User: The target is a DUF4259 domain-containing protein from Bacillota.

Target sequence: MGTWNAGIFDDDIALDIKAEFDDALAEGMTVKEATKQILESFEDVLEDDEESPIVYLALAALQLEKGEIQKNIKKKALQIIESEQGMERWEEAGAELLVQRKVILNELKRNLVQR

Starting nanobody, numbered sequentially: QVQLVESGGGLVQAGGSLRLSCAASGRTFSKYTMGWFRQAQGKEREFVATISRHAGRTYYTNSVKGRFTISRDDATNTVYLQMNSLKPEDTAIYYCAAVKSIILPLISRDDAYDYWGQGTQVTVSS

Predicted starting complex, target first:
Amino acid sequence: MGTWNAGIFDDDIALDIKAEFDDALAEGMTVKEATKQILESFEDVLEDDEESPIVYLALAALQLEKGEIQKNIKKKALQIIESEQGMERWEEAGAELLVQRKVILNELKRNLVQR
Amino acid sequence: QVQLVESGGGLVQAGGSLRLSCAASGRTFSKYTMGWFRQAQGKEREFVATISRHAGRTYYTNSVKGRFTISRDDATNTVYLQMNSLKPEDTAIYYCAAVKSIILPLISRDDAYDYWGQGTQVTVSS
Repeated sequence: MGTWNAGIFDDDIALDIKAEFDDALAEGMTVKEATKQILESFEDVLEDDEESPIVYLALAALQLEKGEIQKNIKKKALQIIESEQGMERWEEAGAELLVQRKVILNELKRNLVQR
Repeated sequence: QVQLVESGGGLVQAGGSLRLSCAASGRTFSKYTMGWFRQAQGKEREFVATISRHAGRTYYTNSVKGRFTISRDDATNTVYLQMNSLKPEDTAIYYCAAVKSIILPLISRDDAYDYWGQGTQVTVSS
């Protein structure tokens, strides 16, 4: 089965972020420390408006999974979802994937707004 | 922008090895996901391998897994394809390709890659 879909980690940069985040935690870093390391390691991606959503969405999903969402990460992820920033890459992939992506991002939004 | 030039192709006997190189011109090579595609005469261009820009994750088409290895050296702006245990079916023009980032559902689609080299011929004789 083709396992690549429209999830947060069905992106090459997002998957690299997850790997570095998981490694940082395995080495004993806190979620906050791992997040800081990611923001520094992916600074070049963050400087590109088309790519920066990848970083914030990945970090928001990872922090939610650990139950330690930071306000600044949450705020950025919500802004990205609400403004539909970074959707062009998915639109170009086709209508079915774009619909799936919107469903996934709406679910992330709901999880972020729940405290 | 990036310009890509492949080299290392040639004629080799079945079971042999070749190493392809793709030299990139540009200061931002490290910002690109790099891939190899190939096109046999009379066939459509097909995906061979991709290596991600940041952590060096690799993806391969099934027919080359275990035989081909993609690698990159950001210090020399070069991506490599080590091809071992070559078969006549591997005969093709091999193309280097680049894109800044890629969503994984599109990893094997040639229209997802923005920059292309001119190709290098690999011929595997029986």

All structures and binding outcomes here are computational estimates, and none has been measured.

The first candidate changes the binder's His54 to Trp and Ile103 to Val. His54 rests against the target's Asp16 and Phe42, and Ile103 against Trp90. Is the result a stronger or weaker binder?

Expert: Much weaker, by prediction, with no reliable pose. Tryptophan may be too bulky, or valine too short to reach Trp90.

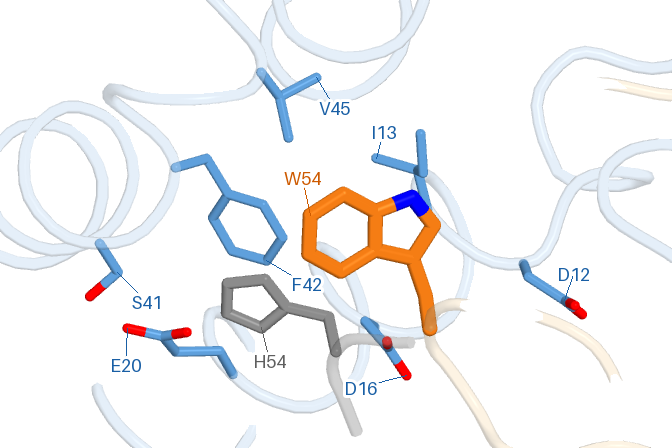
His54 to Trp near the target's Asp16 and Phe42, with old side chains gray, new ones orange and target residues blue. In every panel, a dashed line is a polar contact in that particular model; the text goes by what most predictions agree on, which may be fewer bonds.

User: Arg57 in CDR2 touches the target's Leu15 and forms a salt bridge with Asp16. How would binding shift with Arg57 to Pro?

Expert: It would likely weaken sharply, and no dependable complex emerges. Proline may distort the loop's backbone.

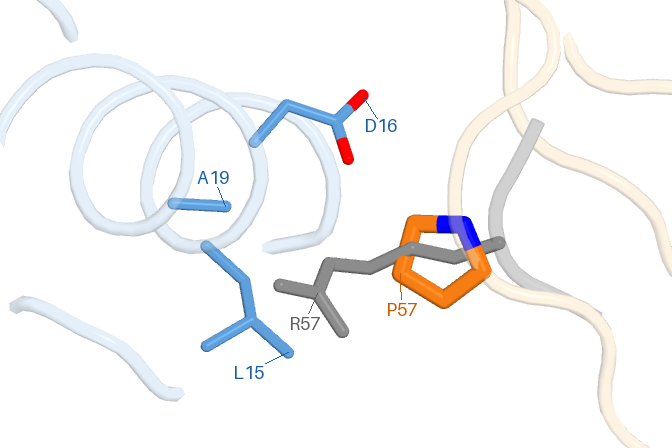
Arg57 to Pro, overlaid on the earlier pose, near Leu15 and Asp16.

User: Ser52 hydrogen-bonds to the target's Asp16, while Ile102 holds Asp12 through backbone hydrogen bonds and packing. Summarise the consequence of Ser52 to Glu with Ile102 to His.

Expert: Greatly reduced predicted binding, without a credible pose. Glutamate may crowd and repel Asp16, though histidine could share the blame.

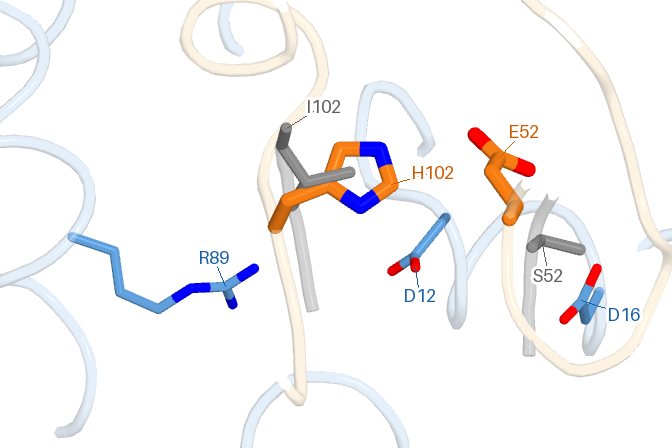
Ser52 to Glu and Ile102 to His near Asp12 and Asp16.

User: Can you tell me how binding shifts with Leu104 to Ile and Ser108 to Glu? In CDR3, Leu104 contacts the target's Trp4, Asp10, Asp11, Asp12 and Leu15; Ser108 has no steady partner.

Expert: It shifts upward in the prediction, making this the best design so far. Ile104 keeps the backbone bond to Asp10 and all the packing except Trp4, while Glu108 stays unengaged. These contacts don't explain the gain.

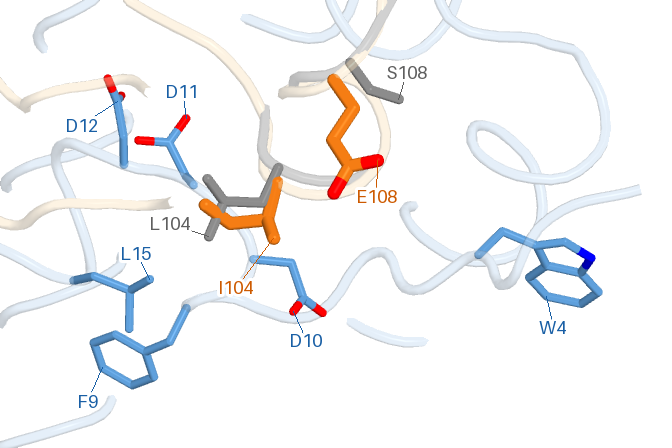
Leu104 to Ile and Ser108 to Glu, with the target's Asp10, Asp12 and Leu15.

User: Building on that, would Thr33 to Ile with Arg57 to Leu bind more strongly or weakly? Thr33 in CDR1 hydrogen-bonds to the target's Asp12; Arg57 engages Leu15 and Asp16.

Expert: Far more weakly, the prediction suggests, and the pose is uncertain. Isoleucine cannot supply the side-chain bond to Asp12, which may matter, but neither change is isolated.

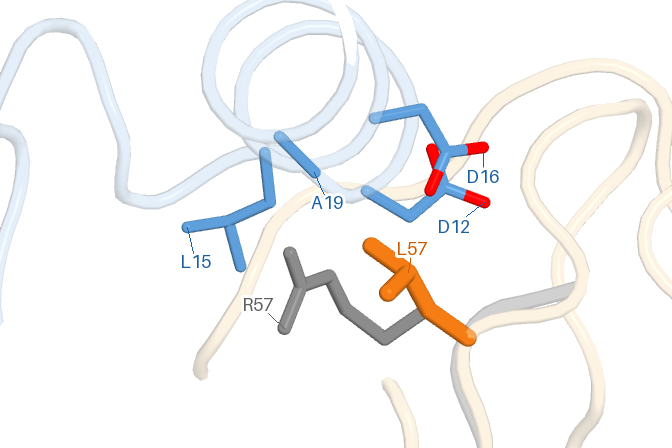
Arg57 to Leu, overlaid on the earlier pose, near Leu15 and Asp16.

User: Arg53 forms a salt bridge with the target's Glu51, and Tyr59 grazes Asp12 and Leu15. What would Arg53 to Tyr with Tyr59 to Gly do?

Expert: Binding would probably weaken greatly, with no convincing placement. Removing a positive charge may be costly on this acidic surface, and glycine may loosen the strand.

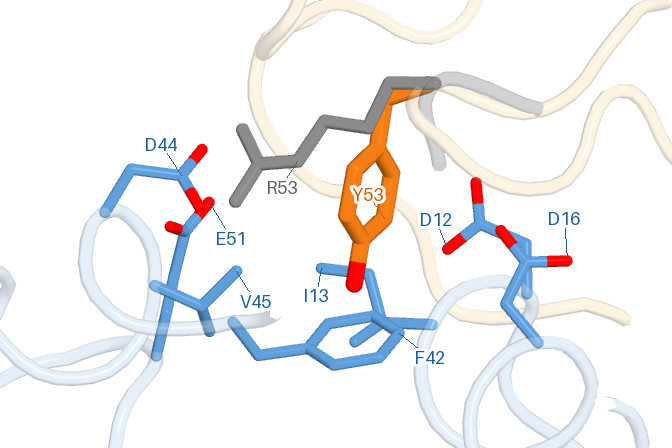
Arg53 to Tyr, overlaid on the earlier pose, near Asp44 and Glu51.

User: Summarise the effect of His54 to Tyr with Arg57 to Ile. His54 contacts the target's Asp16, Phe42 and Asp44; Arg57 still engages Leu15 and Asp16.

Expert: Enhanced predicted binding, so both changes join the best design so far. Tyr54 keeps histidine's contacts and adds Val45, Ile57 lies against Leu15, and the binder's Ser101 gains a hydrogen bond to Glu51. Better hydrophobic packing may be responsible, and the salt bridge at 57 appears dispensable here.

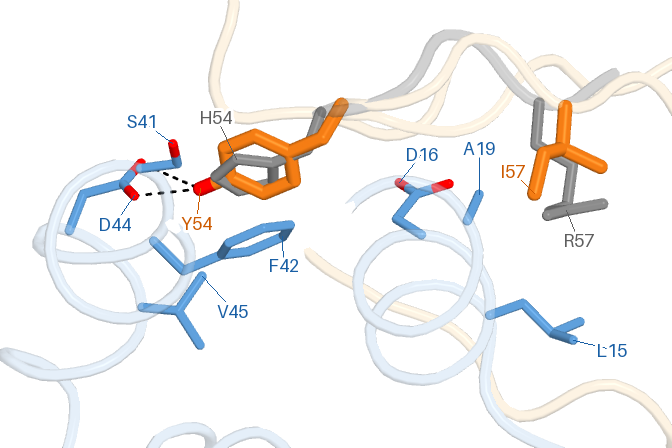
His54 to Tyr and Arg57 to Ile near Leu15, Phe42 and Val45.

User: Does binding shift with Ser52 to Leu and Ser101 to Asn? Ser52 bonds to the target's Asp16; Ser101 touches Ile13 and bonds to Glu51 and Arg89.

Expert: It shifts downward in the model. Leu52 meets Asp12 and Leu15, while Asn101 bonds to Asp11, Asp12 and Arg89. The new contacts may not repay the lost bonds to Asp16 and Glu51.

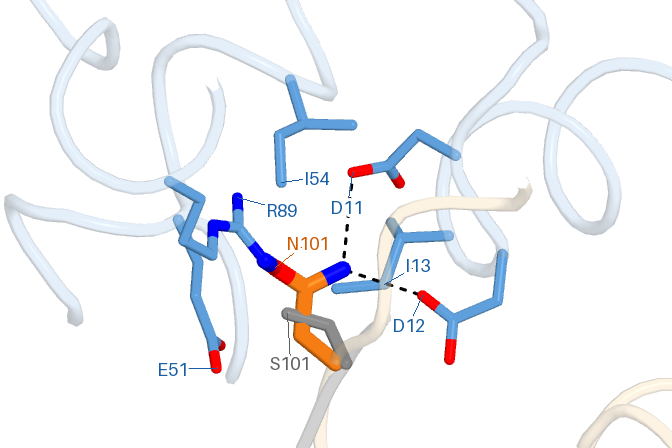
Ser101 to Asn near Asp11, Asp12 and Arg89.

User: Lys100 only brushes the target's Ile13, Asp48 and Glu51. Ile104 sits against Asp10, Asp11, Asp12 and Leu15. Is Lys100 to Asn with Ile104 to His stronger or weaker?

Expert: Much weaker, as computed. Asn100 hardly reaches Glu51, and His104 gains Trp4 but loses Asp12. Giving up lysine's charge or isoleucine's hydrophobic fit could be the cause.

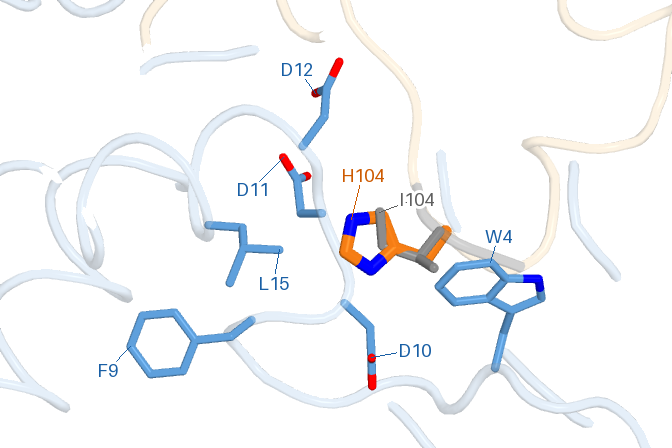
Ile104 to His near Trp4, Asp10 and Leu15.

User: How would binding respond if those same residues changed differently, Lys100 to Ser and Ile104 to Thr?

Expert: It would likely fall steeply. Ser100 hydrogen-bonds to the target's Glu51 and Thr104 to Asp10, but packing against Asp12 and Leu15 disappears. Added hydrogen bonds seem a poor trade for charge and nonpolar contact.

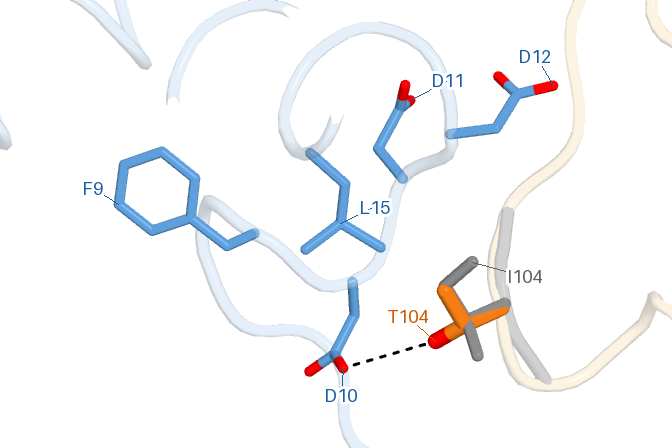
Ile104 to Thr near Asp10, Asp11 and Leu15.

User: Summarise Ser101 to Lys with Ile104 to Tyr, replacing the serine beside the target's Glu51 and Arg89 and the isoleucine beside Asp10 and Leu15.

Expert: Greatly reduced predicted binding, with no trustworthy pose. Both replacements are larger and may crowd the interface; lysine could also repel Arg89.

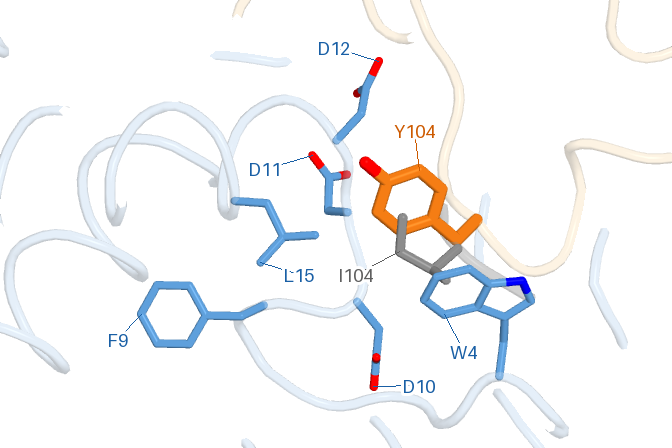
Ser101 to Lys's partner change, Ile104 to Tyr, near Trp4, Asp10 and Leu15.

User: Can you say how binding moves with Ser52 to Tyr and Ile102 to Thr? The originals hold the target's Asp16 and Asp12, respectively.

Expert: Far downward, by prediction, and the binder finds no clear placement. Every replacement for Ser52 has been larger, so space may be tight, although each came with another change.

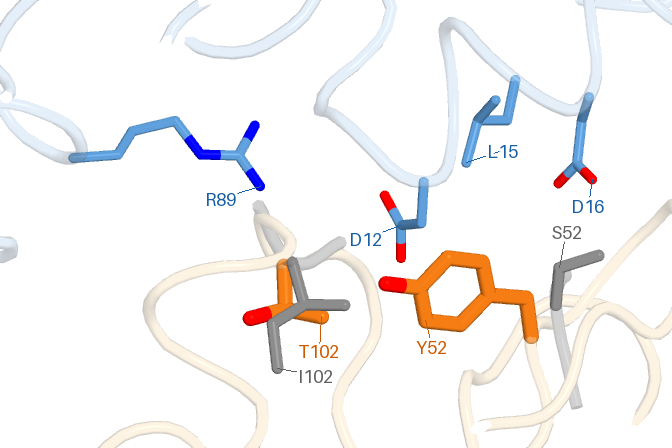
Ser52 to Tyr and Ile102 to Thr near Asp12 and Asp16.

User: Thr33 hydrogen-bonds to the target's Asp12. Would Thr33 to Arg make a stronger or weaker binder?

Expert: Stronger, as modelled, and it becomes the best design so far. Arg33 packs against Asp12 and forms a salt bridge with it, while the binder's Ile103 gains contact with Arg89. Pairing opposite charges probably improves on the neutral hydrogen bond.

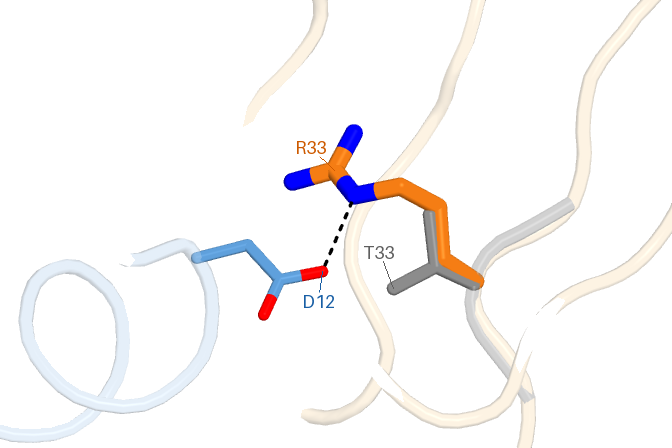
Thr33 to Arg beside Asp12.

User: How would binding shift with Tyr32 to His and Leu106 to Thr? Tyr32 has no lasting target contact, and Leu106 rests on the target's Ala93.

Expert: It would probably weaken severely, leaving no reliable pose. Tyr32 might support the binder's loops, but the contacts alone don't explain this.

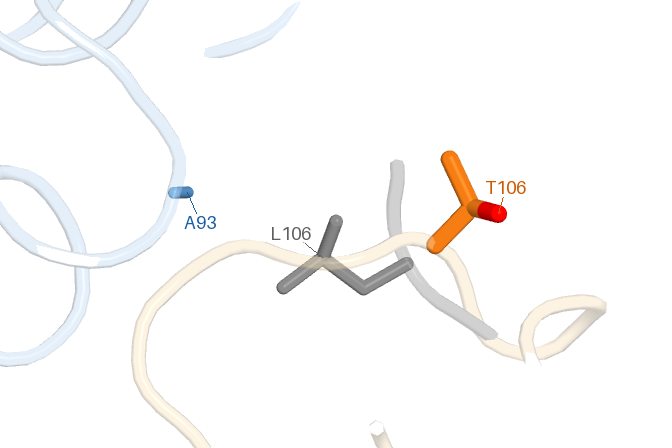
Leu106 to Thr, overlaid on the earlier pose, near Ala93.

User: Summarise the consequence of Thr28 to Ile, at a CDR1 position with no steady target contact.

Expert: Essentially unaltered predicted binding. Ile28 also stays clear of the target, which probably explains it, and the change is not kept.

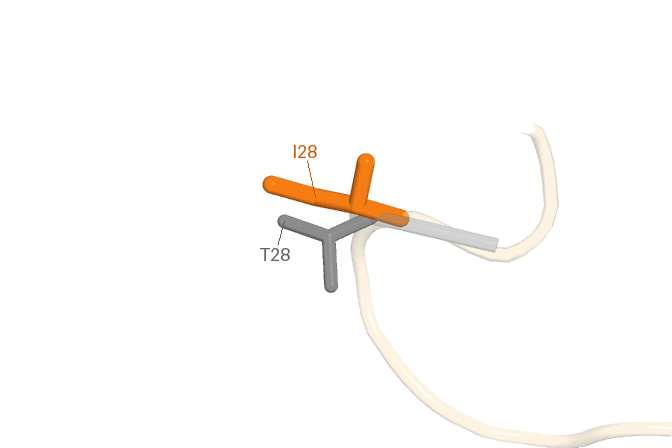
Thr28 to Ile, with no target residue close enough to draw.

User: Does binding move with Ile102 to Leu and Ile104 to His? Ile102 grips the target's Asp12, and Ile104 contacts Asp10 through Asp12.

Expert: It moves far downward in the prediction. Leu102 keeps its backbone bonds but stops packing against Asp12. His104 adds Trp4, Leu15 and several hydrogen bonds, yet both candidates carrying it fare badly, suggesting that shape matters more here than extra contacts.

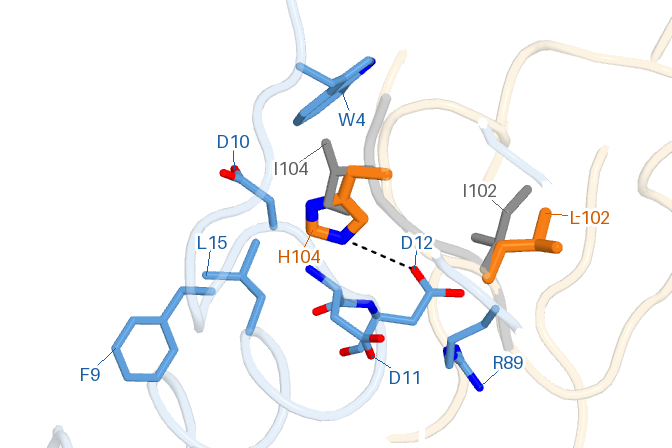
Ile102 to Leu and Ile104 to His near Trp4, Asp10 and Asp12.

User: Is Thr28 to Ile with Leu106 to Thr stronger or weaker? Of the two originals, only Leu106 touches the target, at Ala93.

Expert: Neither; predicted binding is comparable, so the best design so far stands. Thr106 scarcely reaches Ala93, and the binder's Ser101 loses contact with Ile13. Since threonine is tolerated here, Tyr32 to His becomes the likelier cause of the earlier drop.

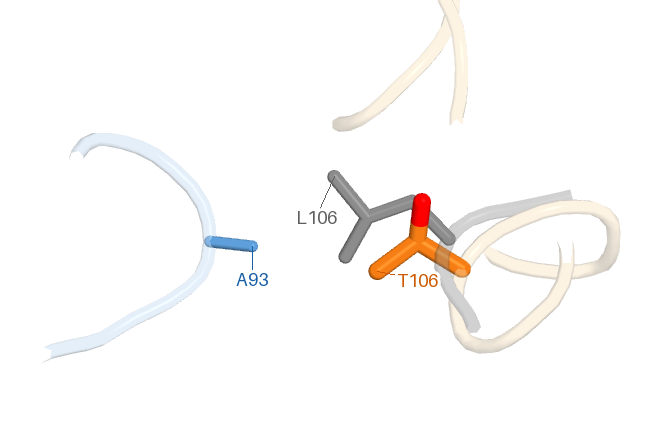
Leu106 to Thr beside Ala93.

User: Which design is best overall, and what does this target want?

Expert: The best carries Thr33 to Arg, His54 to Tyr, Arg57 to Ile, Leu104 to Ile and Ser108 to Glu. It is predicted to bind far better than the start, with a confidently modelled interface.

Its sequence: QVQLVESGGGLVQAGGSLRLSCAASGRTFSKYRMGWFRQAQGKEREFVATISRYAGITYYTNSVKGRFTISRDDATNTVYLQMNSLKPEDTAIYYCAAVKSIIIPLIERDDAYDYWGQGTQVTVSS

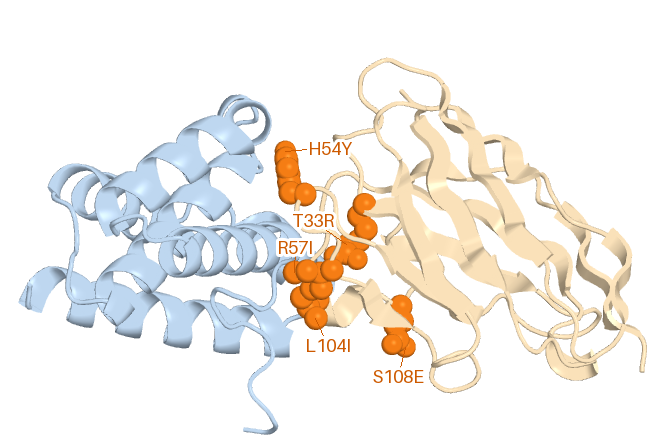
The final complex, target pale blue and binder pale orange, with changed side chains as orange spheres.

The predictions favor positive charges facing the target's acidic residues: Arg33 at Asp12, Arg53 at Asp44 and Glu51, and Lys100 at Asp48. They favor small, polar serines at binder positions 52 and 101, bonding to Asp16 and to Glu51 and Arg89, respectively.

For packing, they favor Tyr54 against the target's Phe42 and Val45, and Ile57 against Leu15. In CDR3, Ile102 and Ile104 combine nonpolar side chains with backbone bonds to Asp12 and Asp10, while Ile103 covers Trp90. Binder positions 28 and 106 look more forgiving.

The predictions argue against proline at 57 and, less certainly because those changes came in pairs, against enlarging 52 or 101, removing the charge at 53 or 100, replacing Tyr32 or Ile102, and putting polar or aromatic side chains at 104.